The target is an ArnR1-like winged helix-turn-helix domain-containing protein.

Target sequence: MAGRRSRLELIFDILLAIQNKGGVIKPTHLMYKSNLSHKLLNNYLEELLEKELVVIREEEAKKKKQKSSKKVHITDKGLSFLAEFRRMREFTDAFGL

Starting minibinder sequence: SEVARLVKRFAAEGPQGQIDKAAFRAIMAELVRLVKANKLTKKTVKQLYDKVAAKKKEVRGSPPQVRTAEMMMKMLRVFSKVVN

Predicted starting complex, target first:
């Protein structure tokens, strides 16, 4: 069974992917960057929304024929979560965990 | 319960009831295992935090044990911010 990530690793990867795109990303691109199925990503997004680590905002179409699109934004709480996750890894790494 | 077991390991510590690095490491390992299994919650972390705070008061005459308890409390605050 290749490369199975824990829940926290998956959450970290999702938030990091958003941060790496400048804090805003389309959900389809987020699936690609986080290497998650549509179903699994949606489950994690529900949790992230509930915890206010991300928000979803609808953006107006820039061109007449384009659909409006929903984008995932990382919040300040989401950025703080990334920092705290890194601190957790520092603690665990120091103990060989 | 897992909380009681973690607190007992922290409190049992070294040879004379002292909090040592090995006991602290064992507690860290259990916390990491629970996190990876998605079994560690904010409630459990708070319960453990409160018990460590009580132990800190109990050992206040021993600076090395106070420092160990404070390090555990810092770690638990970090875990609390990343778990459910």
């Amino acid at each position: 069974m290749a490369g199975r990530r824990s829940r926290l690793e998956l959450i970290f990867d999702i938030l990091l992917a958003i941060q790496n795109k400048g804090g805003v990303i389309k959900p389809t691109h987020l699936m690609y960057k986080s290497n998650l199925s549509h179903k699994l990503l949606n489950n994690y997004l529900e949790e992230l929304l509930e915890k206010e680590l991300v928000v979803i905002r609808e953006e107006e179409a820039k061109k007449k024929k384009q659909k409006s699109s929903k984008k995932v934004h990382i919040t300040d709480k989401g950025l703080s979560f990334l920092a705290e996750f890194r601190r957790m890894r520092e603690f665990t790494d120091a103990f060989g965990l | 319960s897992e909380v009681a077991r973690l607190v007992k390991r922290f409190a049992a510590e070294g040879p004379q009831g002292q909090i040592d690095k090995a006991a602290f490491r064992a507690i860290m390992a259990e916390l990491v295992r629970l996190v990876k299994a998605n079994k560690l919650t904010k409630k459990t972390v708070k319960q453990l935090y409160d018990k460590v705070a009580a132990k800190k008061k109990e050992v206040r005459g021993s600076p090395p044990q106070v420092r160990t308890a404070e390090m555990m409390m810092k770690m638990l605050r970090v875990f609390s911010k990343v778990v459910n």

The structures and binding effects described here, however plausible, are computed and not measured.

The first candidate carries Lys81→Gln in binder helix 4, where the lysine lies against the target's Glu84. The variant shows reduced predicted binding compared with the starting design. The model cannot place it reliably, so there are no new contacts to read. Removing a positive charge beside a glutamate may be costly in this arrangement. The starting design remains the incumbent, the best design so far.

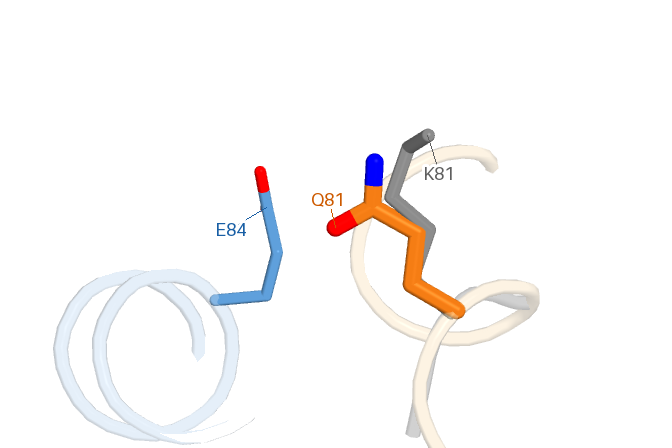
Lys81→Gln, laid onto the earlier pose near target Glu84, with the old side chain in gray, the new one in orange and the target in blue. Throughout, dashed lines are the polar contacts of just the one model drawn; some don't hold up in repeat predictions, and the text doesn't count them.

Next is Val3→Thr in binder helix 1, where the valine has no consistent contact with the target. In the prediction, the binder ends up binding about as well as before. Threonine finds no steady partner either, and elsewhere binder Val35 loses touch with target Leu8. A swap of similar size away from the contact surface probably matters little, and it is not kept.

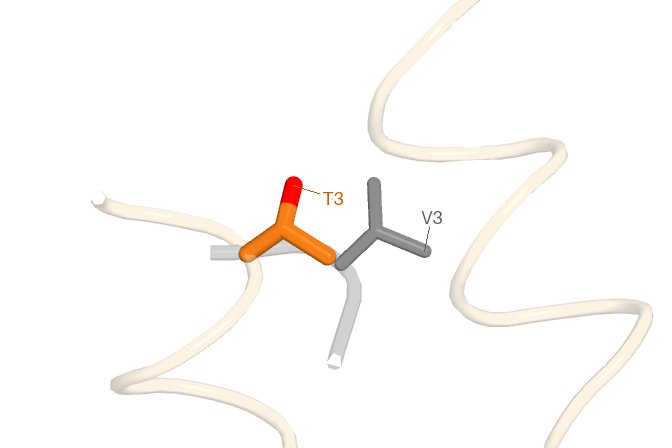
Val3→Thr, with no target residue close enough to be drawn.

Asn38→Glu alters a binder loop residue that rests against target Arg7. With glutamate in place, predicted binding is weaker than for the incumbent, and no dependable pose emerges. An acid beside an arginine looks attractive on paper, but glutamate is also a methylene longer than asparagine and may carry its charge to the wrong spot.

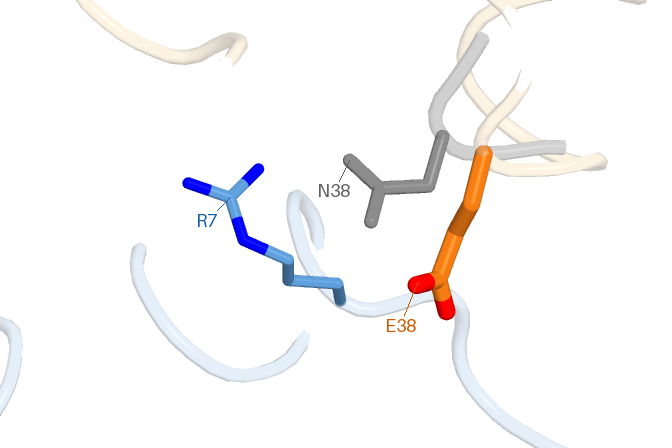
Asn38→Glu beside target Arg7.

Met28→Glu falls in binder helix 2, where the methionine nestles among target Phe91, Thr92, Phe95 and Leu97. The change is predicted to make the binder bind far worse, and the complex can no longer be modelled with confidence. This patch is largely nonpolar, so a carboxylate would presumably have to shed its water with no countercharge to compensate.

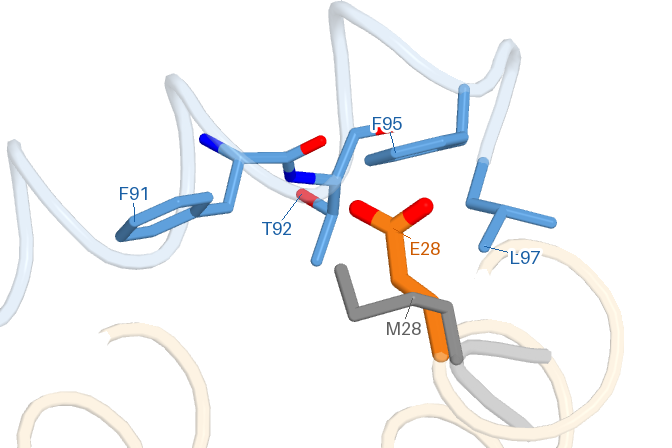
Met28→Glu, laid onto the earlier pose, with target Phe91, Thr92, Phe95 and Leu97.

The next candidate examines Met75→Gln in binder helix 4, where the methionine leans on target Phe91. Computed binding is diminished, and the binder's placement becomes uncertain. Glutamine has nearly the reach of methionine, but its amide is probably a poorer partner than the thioether for the aromatic ring it faces in this pose.

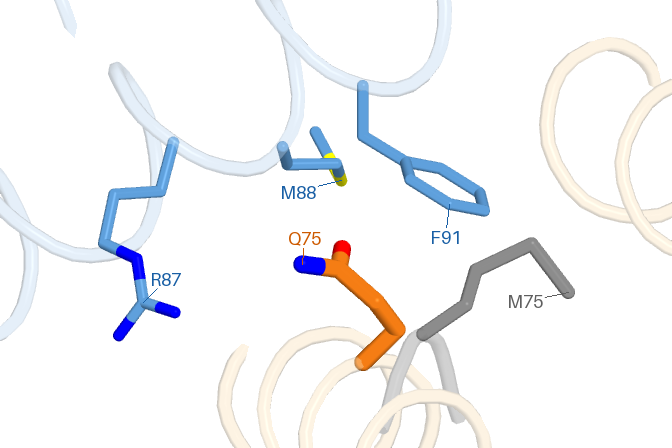
Met75→Gln with target Arg87, Met88 and Phe91.

A turn further along the same helix, Phe79→Asn replaces a ring that contacts target Met88. This variant shows greatly reduced binding in the prediction and yields no trustworthy pose. Asparagine is both smaller and more polar, so it likely leaves a gap in the hydrophobic packing, and it may also weaken the helix.

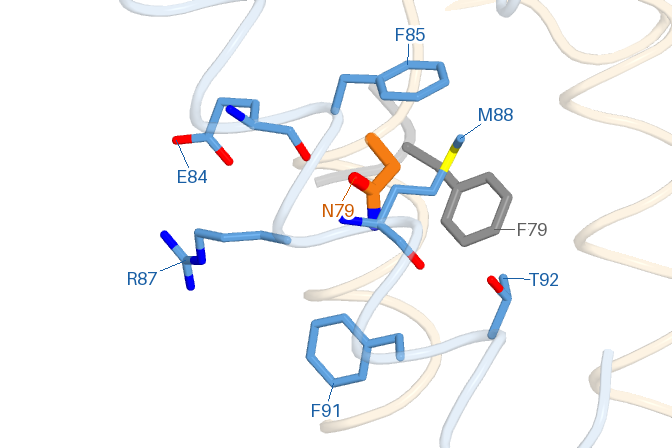
Phe79→Asn, laid onto the earlier pose, with target residues including Phe85, Met88 and Phe91.

Val35→Met lengthens a side chain in binder helix 2 that touches target Leu8. The binder ends up with better predicted binding. Methionine keeps the Leu8 contact and also reaches target Met88, which suggests that a longer, flexible nonpolar chain covers surface the valine leaves unused. This candidate becomes the incumbent.

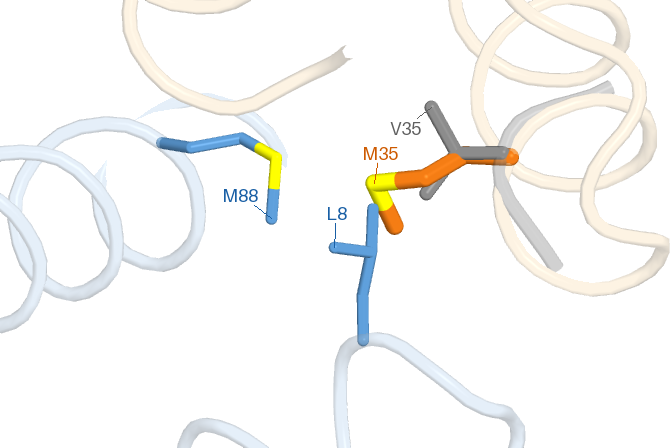
Val35→Met with target Leu8 and Met88.

On that background, Val82→Gln changes a residue in binder helix 4 that sits against target Phe81, Glu84 and Phe85. With glutamine there, modelled binding is far weaker than for the incumbent. The new contacts cannot be assigned reliably, but a longer, polar side chain seems ill suited to a site bordered by phenylalanine rings.

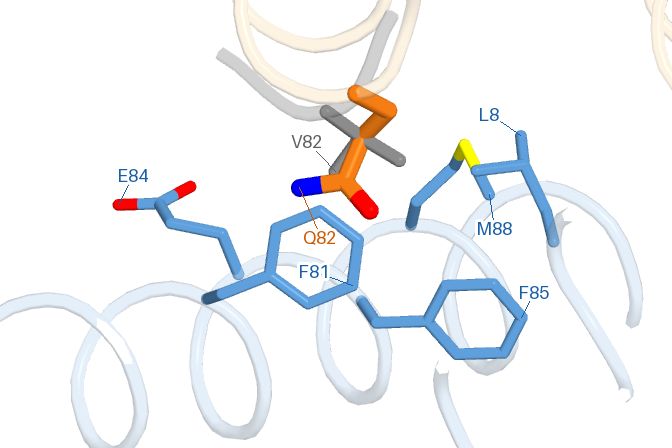
Val82→Gln with target Leu8, Phe81, Glu84, Phe85 and Met88.

Val78→Tyr, also in binder helix 4, replaces a valine in contact with target Arg87, Met88 and Phe91. The change is computed to make the binder bind far worse, and it leaves the pose unresolved. The likeliest explanation is steric: a phenol ring may not fit where a compact valine lets the helices approach closely.

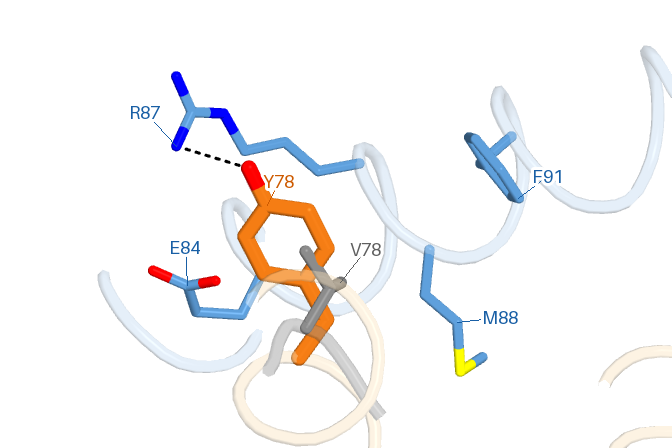
Val78→Tyr with target Glu84, Arg87, Met88 and Phe91.

Asn38→Asp returns to the binder loop, where the asparagine lies against target Arg7. Predicted binding is enhanced. Aspartate keeps that contact and adds a salt bridge to Arg7, while binder Val82 picks up target Met88. Since glutamate fared worse here, albeit before Val35→Met, charge alone seems insufficient; aspartate supplies it while preserving the length and shape of asparagine. The change joins Met35 in the incumbent.

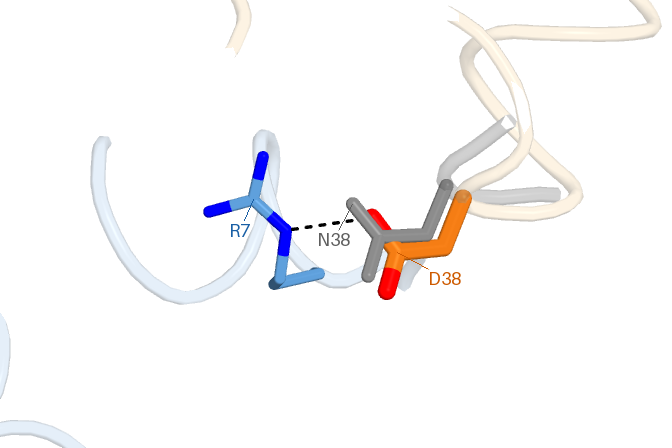
Asn38→Asp beside target Arg7.

Lys21→Tyr sits in binder helix 2, where the lysine only grazes target Phe95. The variant shows greatly improved predicted binding. Tyrosine settles against Phe95, and the binder shifts on the target. Helix 1 now takes part, with binder Val3 meeting target Glu90 and Phe91, and binder Val7 meeting target Ala94. In exchange, binder Met28 and Val32 leave target Thr92, and binder Met75 leaves target Phe91. The gain plausibly reflects both the aromatic contact and the new seating. Tyr21 is carried forward with Met35 and Asp38, so contacts from here on are read against this shifted incumbent.

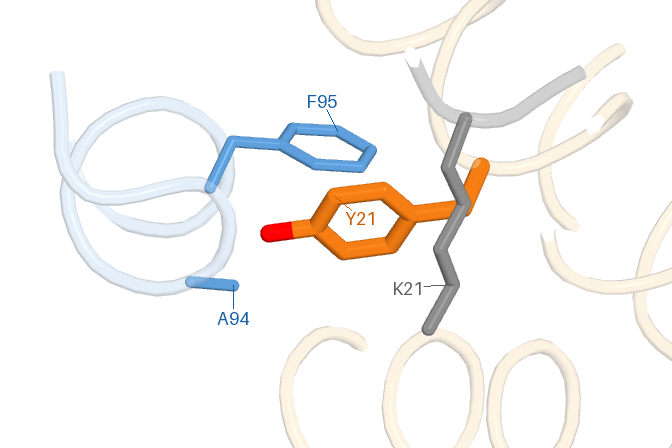
Lys21→Tyr with target Ala94 and Phe95.

Val82→Met changes a binder valine that now lies among target Ile11, Leu53 and Phe81, with a backbone hydrogen bond to target Lys51. The binder ends up binding far worse in the model. Methionine keeps Phe81 but otherwise meets target Leu8, Phe85 and Met88. Binder Val32 regains target Thr92, while binder Val3 loses target Glu90, binder Leu31 loses target Met88, and binder Met35 loses its backbone hydrogen bond to target Ser6. Taken with the glutamine result, this suggests that the position needs a compact side chain, and that being nonpolar is not enough.

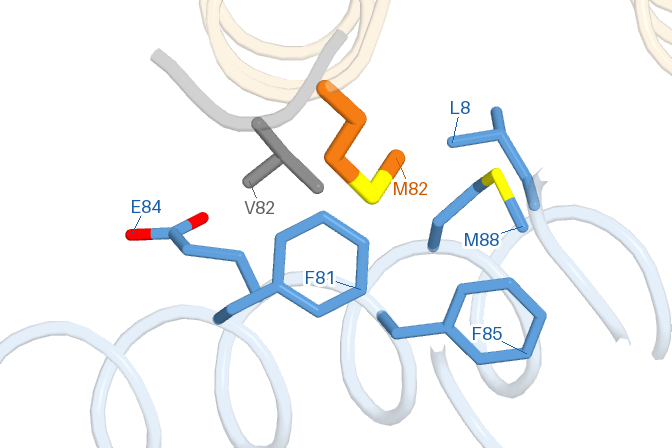
Val82→Met, with the old binder laid onto the new pose, among target Leu8, Phe81, Glu84, Phe85 and Met88.

Met35→Gln replaces the binder methionine that now contacts target Leu8, Glu9, Phe85 and Met88, besides bonding through its backbone to Ser6. With glutamine in place, predicted binding is far weaker than for the incumbent. Glutamine hydrogen-bonds to Ser6 and touches Leu8 but gives up the rest. The pose shifts, restoring binder Val32 to target Thr92 and binder Met75 to target Phe91, while the helix 1 contacts that arrived with Tyr21 disappear. A nonpolar side chain here appears to help hold the whole binder in position.

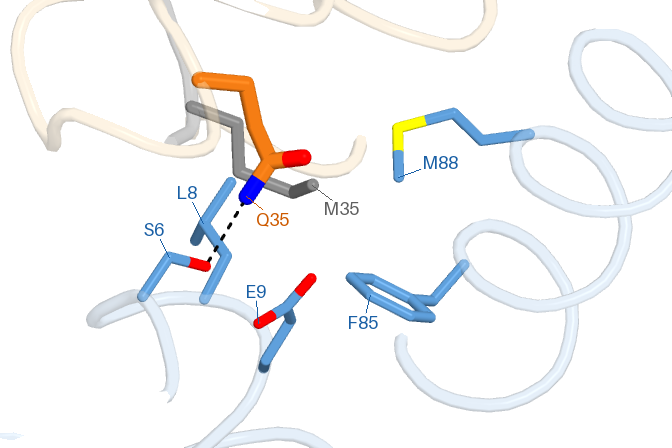
Met35→Gln with target Ser6, Leu8, Glu9, Phe85 and Met88.

Lys81→Glu reverses the charge of a binder residue that now lies against target Lys77. By the prediction, it makes the binder bind much as before. Glutamate keeps the contact and forms a salt bridge with Lys77, though such a pair may barely repay the cost of displacing water. The earlier loss with glutamine came when this position faced target Glu84, so its charge preference probably depends on the pose. The incumbent keeps Lys81.

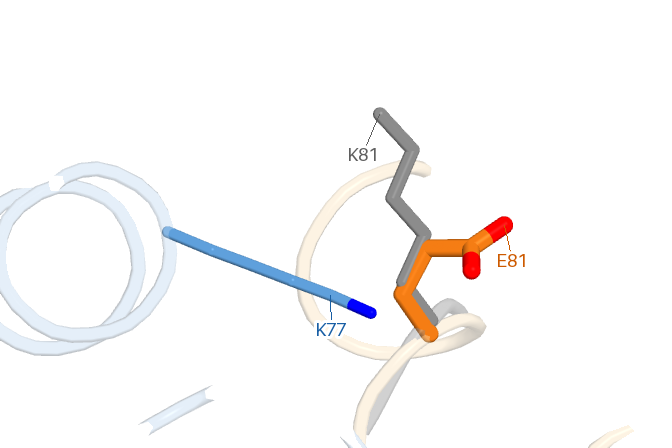
Lys81→Glu beside target Lys77.

Met75→Gln is examined again, with the binder methionine now against target Glu84 and Met88. Computed binding is essentially unaffected, and glutamine keeps both contacts. The same change was harmful when the residue faced target Phe91, so its present, partly polar surroundings seem more forgiving of an amide. The change is not adopted.

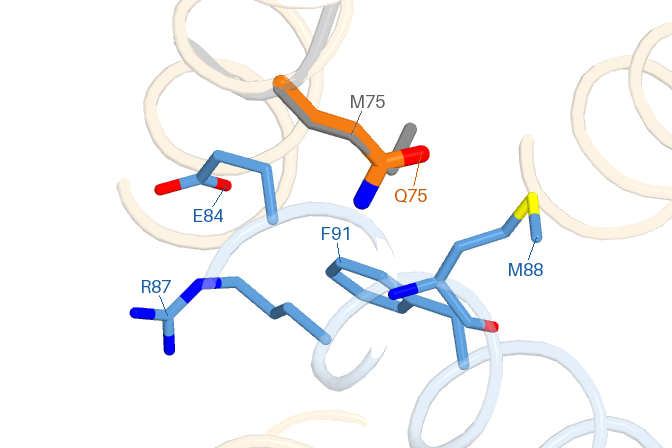
Met75→Gln with target Glu84, Arg87, Met88 and Phe91.

Met35→Leu puts a branched side chain where the binder methionine meets target Ser6, Leu8, Glu9, Phe85 and Met88. The variant shows roughly unchanged predicted binding. Leucine retains all of these but Phe85. Binder Phe10 gains target Phe95, and binder Met75 gains target Arg87 and Phe91; meanwhile binder Lys36 loses its packing against target Glu9, and binder Val82 its hydrogen bond to target Lys51. Set beside valine and glutamine, leucine suggests that this site asks for nonpolar bulk with enough reach. Met35 stays.

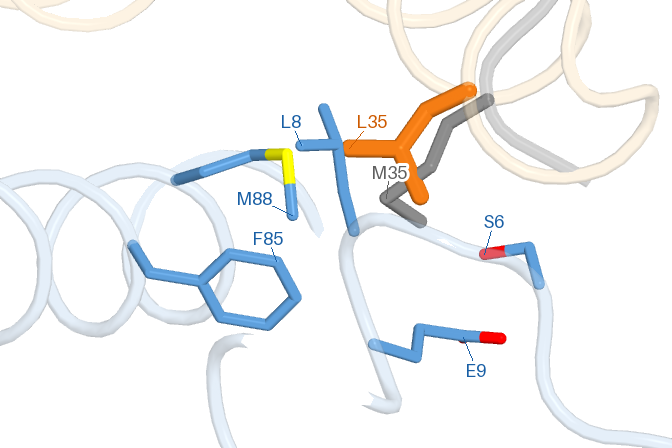
Met35→Leu with target Ser6, Leu8, Glu9, Phe85 and Met88.

Asn84→Asp alters the binder's C-terminal residue, which hydrogen-bonds to target Lys51. The binder is expected to end up binding about as well as before. Aspartate only brushes Lys51, despite the complementary charge. A chain end is probably too mobile and exposed for either interaction to count for much, and the incumbent stands.

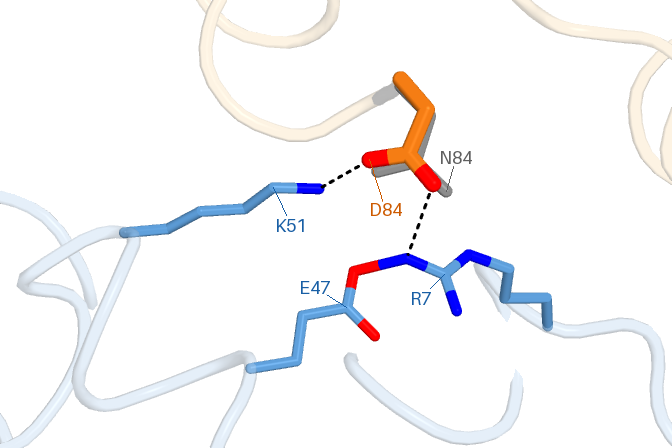
Asn84→Asp with target Arg7, Glu47 and Lys51.

The best design overall combines Lys21→Tyr, Val35→Met and Asn38→Asp. It is predicted to bind far better than the starting design, and its interface is modelled with confidence.

Final sequence: SEVARLVKRFAAEGPQGQIDYAAFRAIMAELVRLMKADKLTKKTVKQLYDKVAAKKKEVRGSPPQVRTAEMMMKMLRVFSKVVN

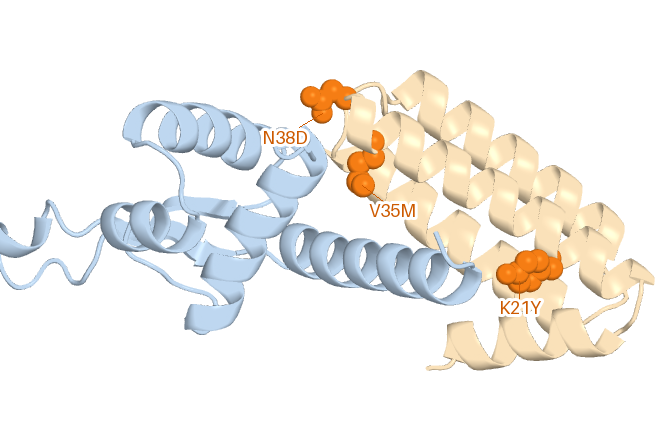
The whole final complex, with the target in pale blue, the binder in pale orange and the side chains that differ from the start as orange spheres.

The predictions favor a binder that covers the target's hydrophobic stretch of Phe81, Phe85, Met88, Phe91 and Phe95, together with nearby Leu8, using helices 2 and 4 with support from helix 1. On binder helix 2, that means an aromatic ring at position 21 against target Phe95, a nonpolar chain such as methionine at 28, and methionine or leucine at 35. On helix 4, they favor keeping the large Phe79 and the compact Val78 and Val82. In the binder loop, the short acid Asp38 is preferred, although in the final model it touches target Ser6 and hydrogen-bonds to the backbone of Arg7 instead of forming the earlier salt bridge.

The changes to avoid, on these predictions, are polar or charged side chains at binder positions 28, 35 and 79, larger ones at 78 and 82, and the longer acid at 38. Acids at 81 and 84 offer no clear gain, even beside target lysines. Positions 75 and 81 appear tolerant in the final pose but were sensitive in the starting one, so a substitution is best judged afresh whenever the binder shifts on its target.